Interviewer: How does the starting design, a 90-residue minibinder, sit on its target, a copper-binding protein from Pseudomonadaceae?

The target sequence: MSGMNMGDTTKEPAQVQAQTATASGTVKAVDPAKGTVTISHGAVPSLKWPAMTMAFAASQEQLESVEVGEKVTFEFKAEGMNASILNITKAE

The starting binder: SEEEEDEAIKGYEPLIELIRAALREKGRRVLRDLRRVIRAARRGEELEVGNFKYDPENGEIHVSRRDSEIITKDVEILEAILRKLERELA

In silico complex, binder last:
Amino acid sequence: MSGMNMGDTTKEPAQVQAQTATASGTVKAVDPAKGTVTISHGAVPSLKWPAMTMAFAASQEQLESVEVGEKVTFEFKAEGMNASILNITKAE
Amino acid sequence: SEEEEDEAIKGYEPLIELIRAALREKGRRVLRDLRRVIRAARRGEELEVGNFKYDPENGEIHVSRRDSEIITKDVEILEAILRKLERELA
């Protein structure tokens, strides 16, 4: 029984933890050159975020599917201050 | 108080981390620029400096770095963040 896994002291690497969440909001801007959509969204309770306006990375297809002023519901992945759209749909 | 301010900014971690990333990249100038944009916002004066812009027409402070951007109207939250970061660098 010797010499196997002595001292499993390895901590999980680093500080970048991806979290996913769902939010609703209004599209404030679309920037195809940067590949971002800026959304004024309501609170995100699962992340304890208050309502904020922030940019989310999005694919060109996602950017083309929305318009400024449109109400949307979306799922996103957040890693620190980086956030990206997983899916986005009109909320009407 | 410091404790009350630190509680108030919980939940604003994306904004705090955006400013921290700018601070790691550009150094203490970021905090000077943040103070300037906060002052401009309180005076209702347009200003764009570094990572910060105040838009008096909409009453908005824009905080940006690379492709990240967060927009807020809450000057008091930004000032609380500024004080927190200044304490950490002291």

Designer: Its fourth strand pairs with a target strand, through backbone hydrogen bonds from binder Glu69 to target Ala55 and from binder Ile71 to target Thr53. The binder's Tyr12, in a loop, rests on target Pro50. Along the binder's second helix, Pro14 lies against target Trp49 and Met52, while Leu18 and Ala21 meet target Met81. Binder Glu60 forms a salt bridge with target Lys28. These structures and all binding outcomes are predictions from a modeled interface, not measurements.

Interviewer: The first trial is Ile70Ser, in the binder's fourth strand. What happens?

Designer: It ranks far lower, so the starting design remains the template, the best design so far on which each trial builds. Ile70 only grazes target Thr53 and Met54, yet with serine the binder has no reliable pose. Isoleucine favors strands, so it may support the shape needed for pairing.

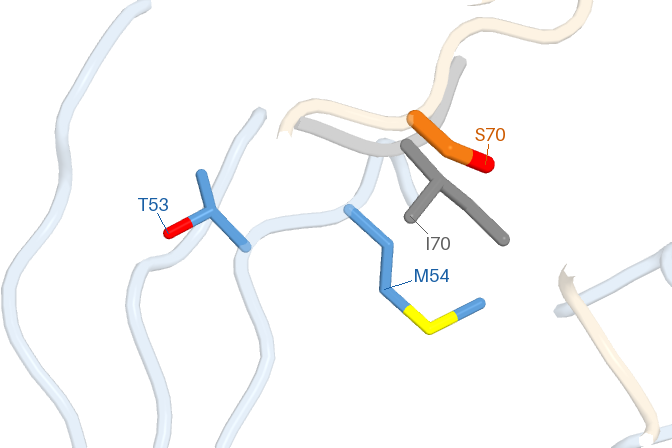
Ile70Ser overlaid on the earlier pose near target Thr53 and Met54, with the old side chain gray, the new one orange and target residues blue. The close-ups each come from a single predicted structure, whose polar contacts are dashed; the text follows the consensus of the predictions, so the two can differ.

Interviewer: What about Arg66Ile, in the loop before that strand?

Designer: That is a predicted loss, and arginine stays. Both side chains make only faint contact with target Lys34, so the contacts don't explain the difference.

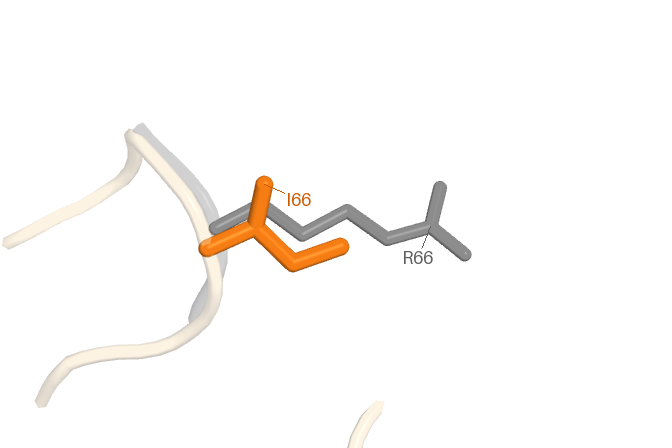
Arg66Ile, with no target residue close enough to be drawn.

Interviewer: And its neighbor, Arg65Lys, in the third strand?

Designer: It ranks about the same, and the template is unchanged. Arginine brushes target Met81, whereas lysine keeps the positive charge but has no lasting contact with the target. That light touch seems to matter little.

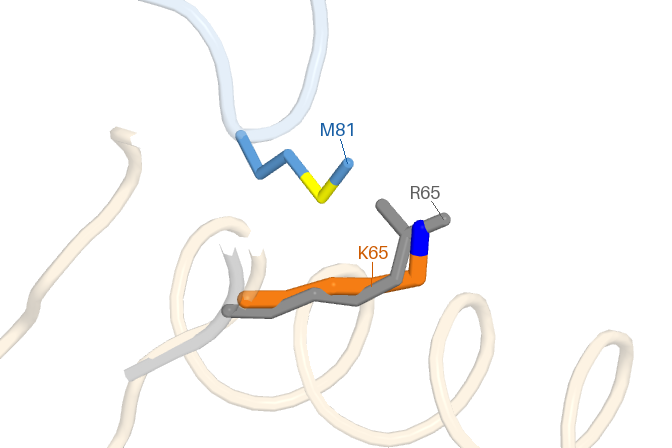
Arg65Lys with target Met81.

Interviewer: How does Leu18Trp fare in the second helix?

Designer: The variant is far less likely to bind, by the model. Leucine nestles against target Met81, a good hydrophobic match, while the tryptophan version cannot be placed with confidence. The double ring is probably too bulky for that space.

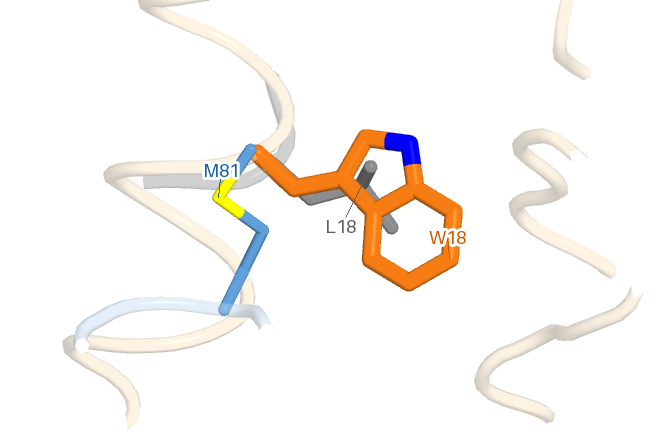
Leu18Trp overlaid on the earlier pose, with target Met81.

Interviewer: What does Glu60Thr do in the third strand?

Designer: It is predicted to diminish binding sharply. Glutamate pairs its negative charge with target Lys28, and threonine is short and neutral. The variant has no dependable pose, plausibly because it cannot form that salt bridge.

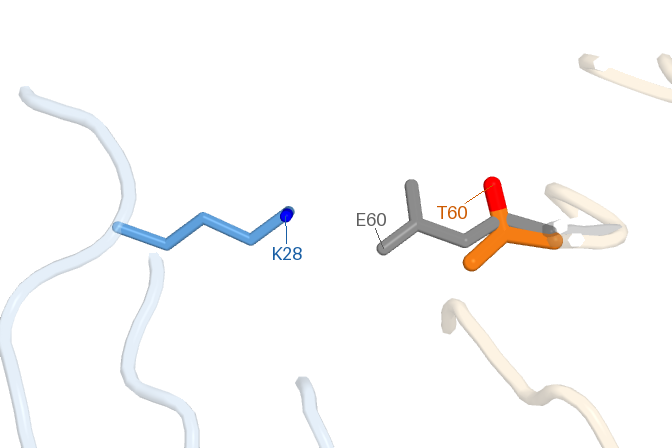
Glu60Thr overlaid on the earlier pose, with target Lys28.

Interviewer: What of Gly11Trp, in the loop before the second helix?

Designer: It is computed to be strongly unfavorable. Glycine lies just within reach of target Lys48, Trp49 and Pro50, and with tryptophan the binder's placement becomes uncertain. There may be little room for a side chain, or the loop may need glycine's backbone freedom.

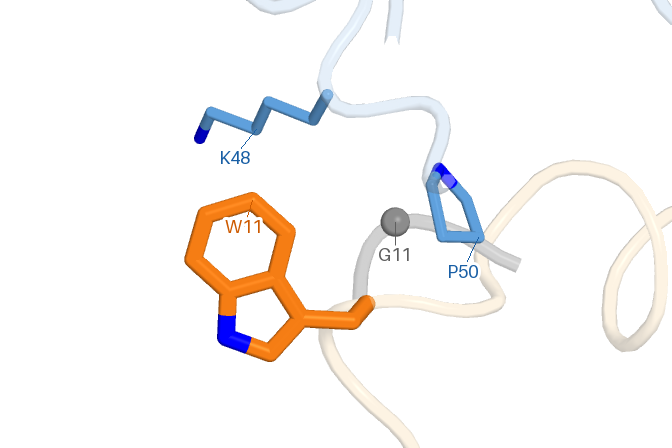
Gly11Trp with target Lys48 and Pro50.

Interviewer: The next trial combines Ala22Met in the second helix, Glu48Val in the first strand and Asn58Thr in a loop. What is the result?

Designer: Together they give a predicted gain, and all three enter the template. None of these binder positions holds a steady contact with the target before or after, so the contacts offer no explanation. An effect on the binder's own fold is possible, but no single mutation can take the credit.

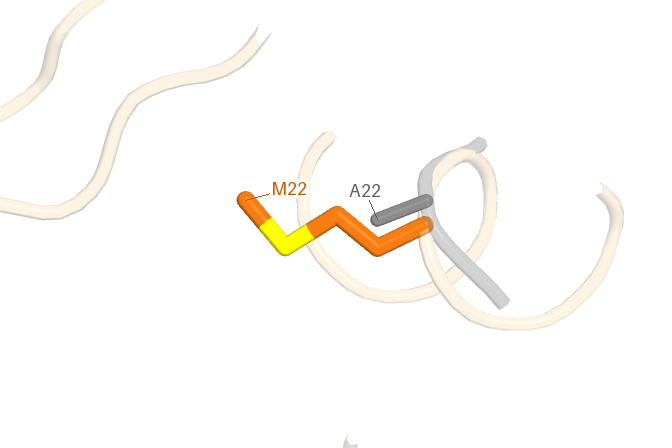
Ala22Met, with no target residue close enough to be drawn.

Interviewer: How does Gly11Trp do on this template?

Designer: Again it ranks far lower. Glycine now also skims target Met52, alongside Lys48, Trp49 and Pro50, and tryptophan once more leaves no trustworthy pose. The three adopted mutations do not seem to ease the restriction here.

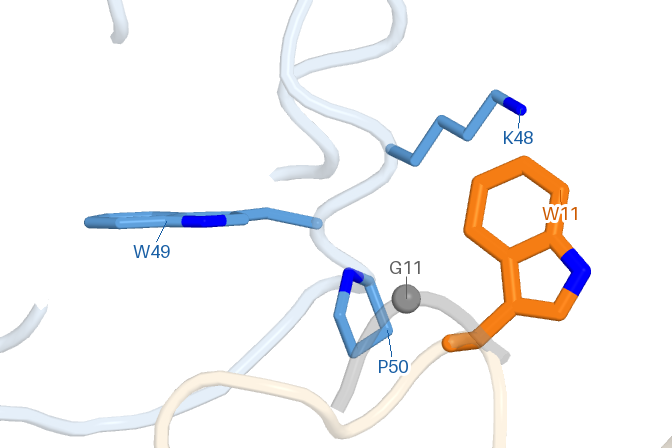
Gly11Trp with target Lys48, Trp49 and Pro50.

Interviewer: And Asp67Leu, in the loop leading into the fourth strand?

Designer: This variant is more likely to bind, by the model, and becomes the template. Aspartate has only glancing contacts with target Lys34, Thr36 and Ala55, whereas leucine settles against Lys34. An acid might look like the natural partner for lysine, but lysine also has a long hydrocarbon stem, and leucine probably takes advantage of it.

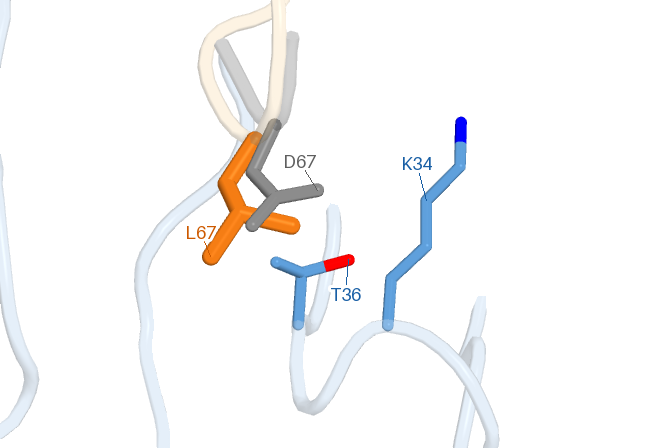
Asp67Leu with target Lys34 and Thr36.

Interviewer: What happens with Pro14Val, in the second helix?

Designer: It brings a large predicted loss. Valine keeps proline's contacts with target Trp49 and Met52 and adds Met81. However, binder Tyr12 loses the packing against target Met52 that it has in the current template. Proline's compact, rigid ring may set the local shape that holds this region in place.

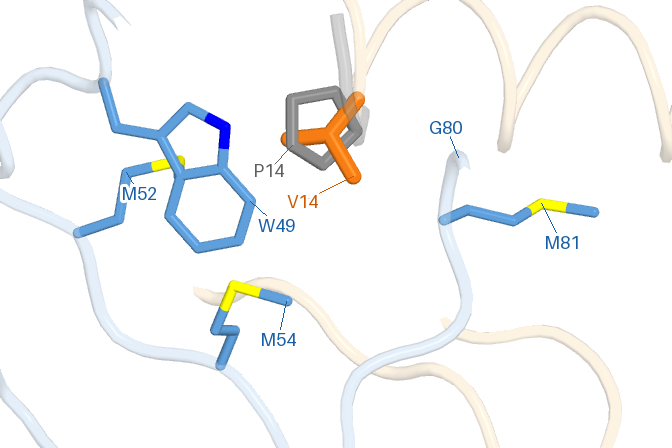
Pro14Val with target Trp49, Met52, Met54, Gly80 and Met81.

Interviewer: Back in the preceding loop, what about Gly11Ile?

Designer: That ranks far below the template. Isoleucine presses on target Pro50, which glycine merely brushes, but binder Tyr12 again comes away from target Met52. Taken with the tryptophan trials, this suggests that the loop needs glycine's small size or flexibility.

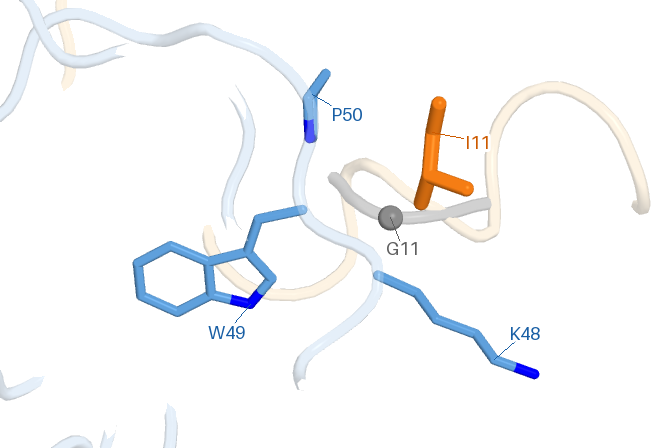
Gly11Ile with target Lys48, Trp49 and Pro50.

Interviewer: How does Glu60Lys come out?

Designer: The model makes binding far less likely. A positive side chain replaces the acidic partner of target Lys28, and no convincing pose emerges. Repulsion may contribute, but neutral threonine also fares poorly, so the missing salt bridge is the simpler inference for both.

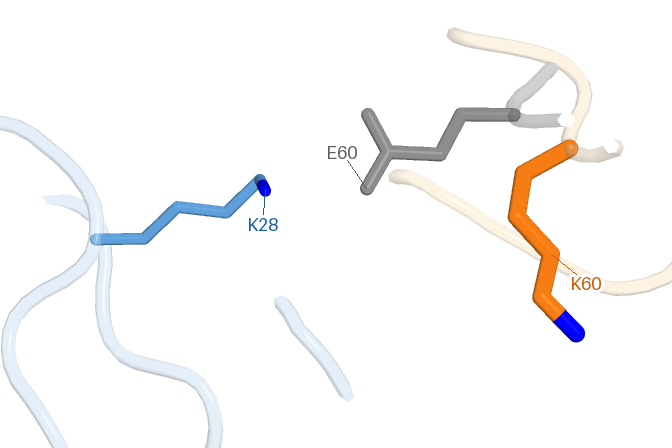
Glu60Lys overlaid on the earlier pose, with target Lys28.

Interviewer: What does Pro14Tyr do?

Designer: It is computed to be highly unfavorable. Tyrosine keeps target Trp49 and trades Met52 for Met54 and Met81, while binder Ser68 gains a hydrogen bond to the backbone of target Met81. As with valine, new contacts do not make up for replacing proline, which again points to its particular shape.

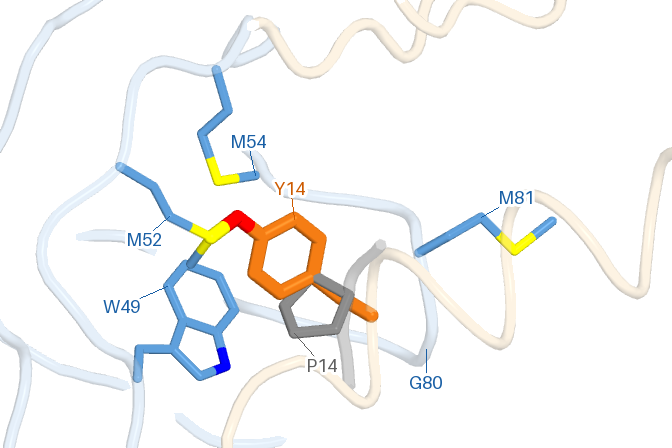
Pro14Tyr with target Trp49, Met52, Met54, Gly80 and Met81.

Interviewer: And Ile71Val, in the fourth strand?

Designer: The predicted loss is large. Valine retains the backbone hydrogen bond and packing with target Thr53, but lacks isoleucine's contact with target Lys28. The salt bridge from binder Glu60 to that lysine also disappears, as does the contact between binder Tyr12 and target Met52. Isoleucine's extra carbon may help hold the lysine where the glutamate can reach it.

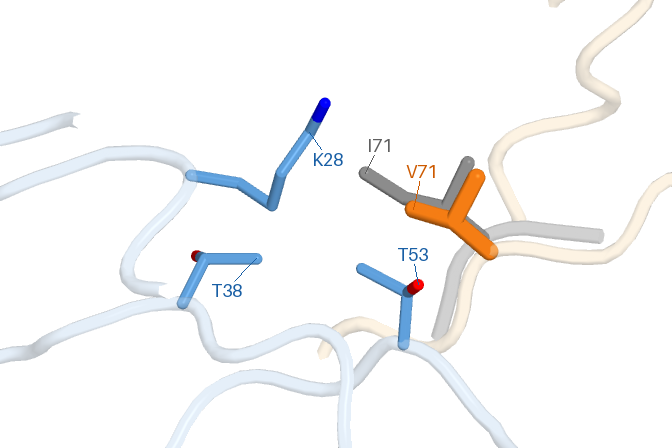
Ile71Val with target Lys28, Thr38 and Thr53.

Interviewer: In the same strand, how does Ser68Asn fare?

Designer: It is predicted to boost binding, and it joins the template. Serine only skims target Met81 and Asn82, while asparagine forms a hydrogen bond to Asn82. Its longer side chain, ending in an amide that can donate or accept such bonds, probably spans a gap that serine cannot.

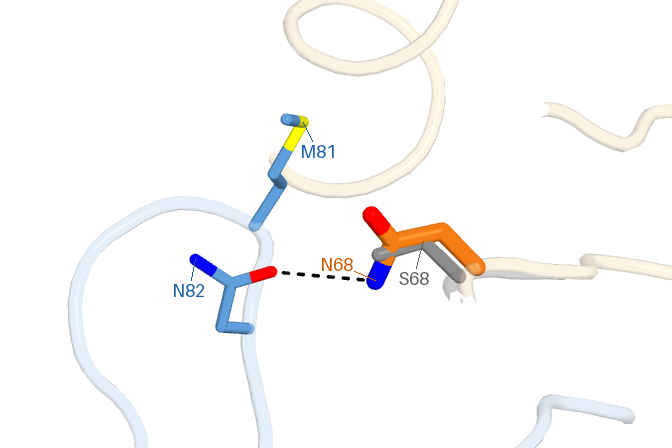
Ser68Asn with target Met81 and Asn82.

Interviewer: What follows from Asn68Val at that position?

Designer: The design ranks far lower, so asparagine stays. Valine leans on target Met81 but gives up the hydrogen bond to target Asn82. Hydrophobic contact appears to be a poor substitute for that polar pairing.

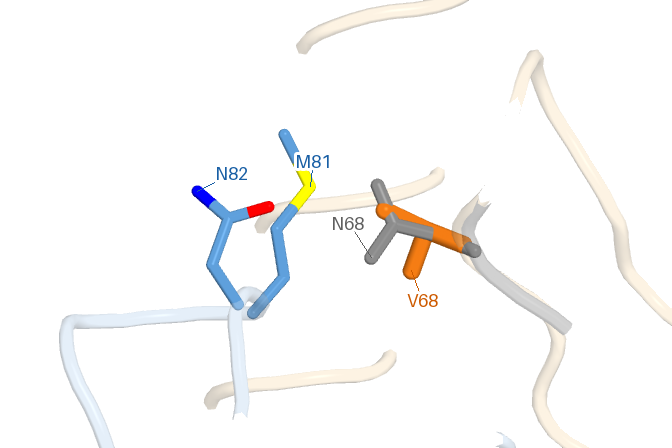
Asn68Val with target Met81 and Asn82.

Interviewer: What about Pro14Val, Asn68His and Glu69Arg together?

Designer: The combination is predicted to diminish binding greatly and is not kept. Valine, like proline, contacts target Trp49. Histidine keeps a hydrogen bond to target Asn82 and packs against it and Met81, while arginine preserves the backbone bond to target Ala55. Binder Tyr12, however, loses target Met52. That echoes the earlier Pro14Val trial and makes it a suspect, though the three effects cannot be separated here.

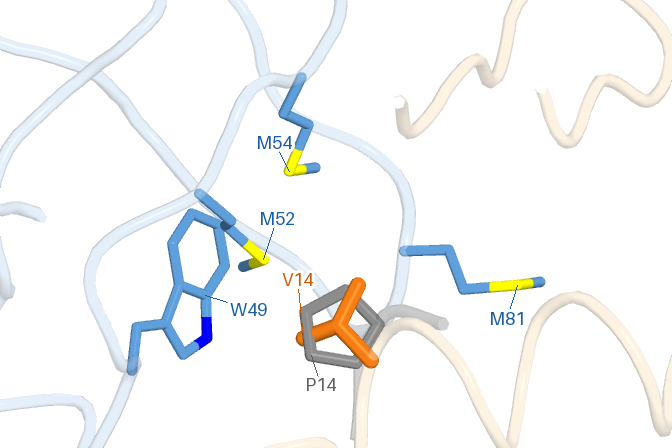
Pro14Val with target Trp49, Met52, Met54 and Met81.

Interviewer: Which design is best overall?

Designer: The one carrying Ala22Met, Glu48Val, Asn58Thr, Asp67Leu and Ser68Asn. It ranks far higher than the start, and its interface is predicted with confidence.

Its sequence: SEEEEDEAIKGYEPLIELIRAMLREKGRRVLRDLRRVIRAARRGEELVVGNFKYDPETGEIHVSRRLNEIITKDVEILEAILRKLERELA

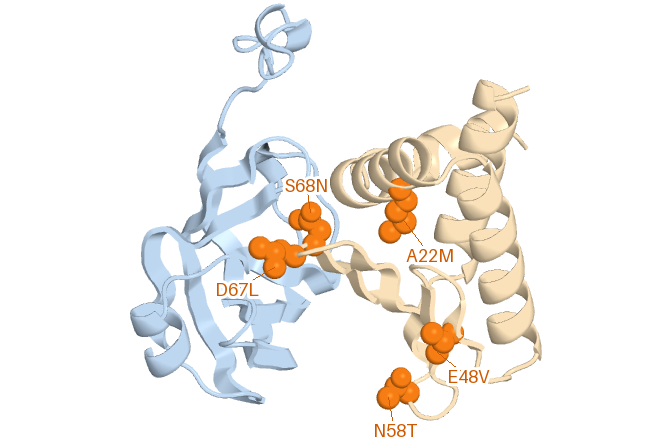
The whole final complex, with the target pale blue, the binder pale orange and side chains that differ from the start as orange spheres.

Interviewer: So what does this target want from a binder?

Designer: The predictions favor a binder strand whose backbone pairs with target Ala55 and Thr53 through positions 69 and 71. Around it, they favor isoleucine at binder positions 70 and 71, an acidic Glu60 for target Lys28, a hydrophobic Leu67 against target Lys34, and the amide of Asn68 for target Asn82.

They also favor a close fit over the target's hydrophobic residues. Binder Tyr12 covers target Pro50 and Met52, binder Pro14 meets target Trp49, and binder Glu17, Leu18 and Ala21 gather around target Met81.

In the binder, the predictions argue against bulk at Gly11, tryptophan at 18, replacing Pro14, removing the acid at 60, isoleucine at 66, valine at 68, and shortening Ile70 or Ile71. They also warn against judging a mutation by its own new contacts, since several variants add one, lose an existing contact elsewhere and rank far lower.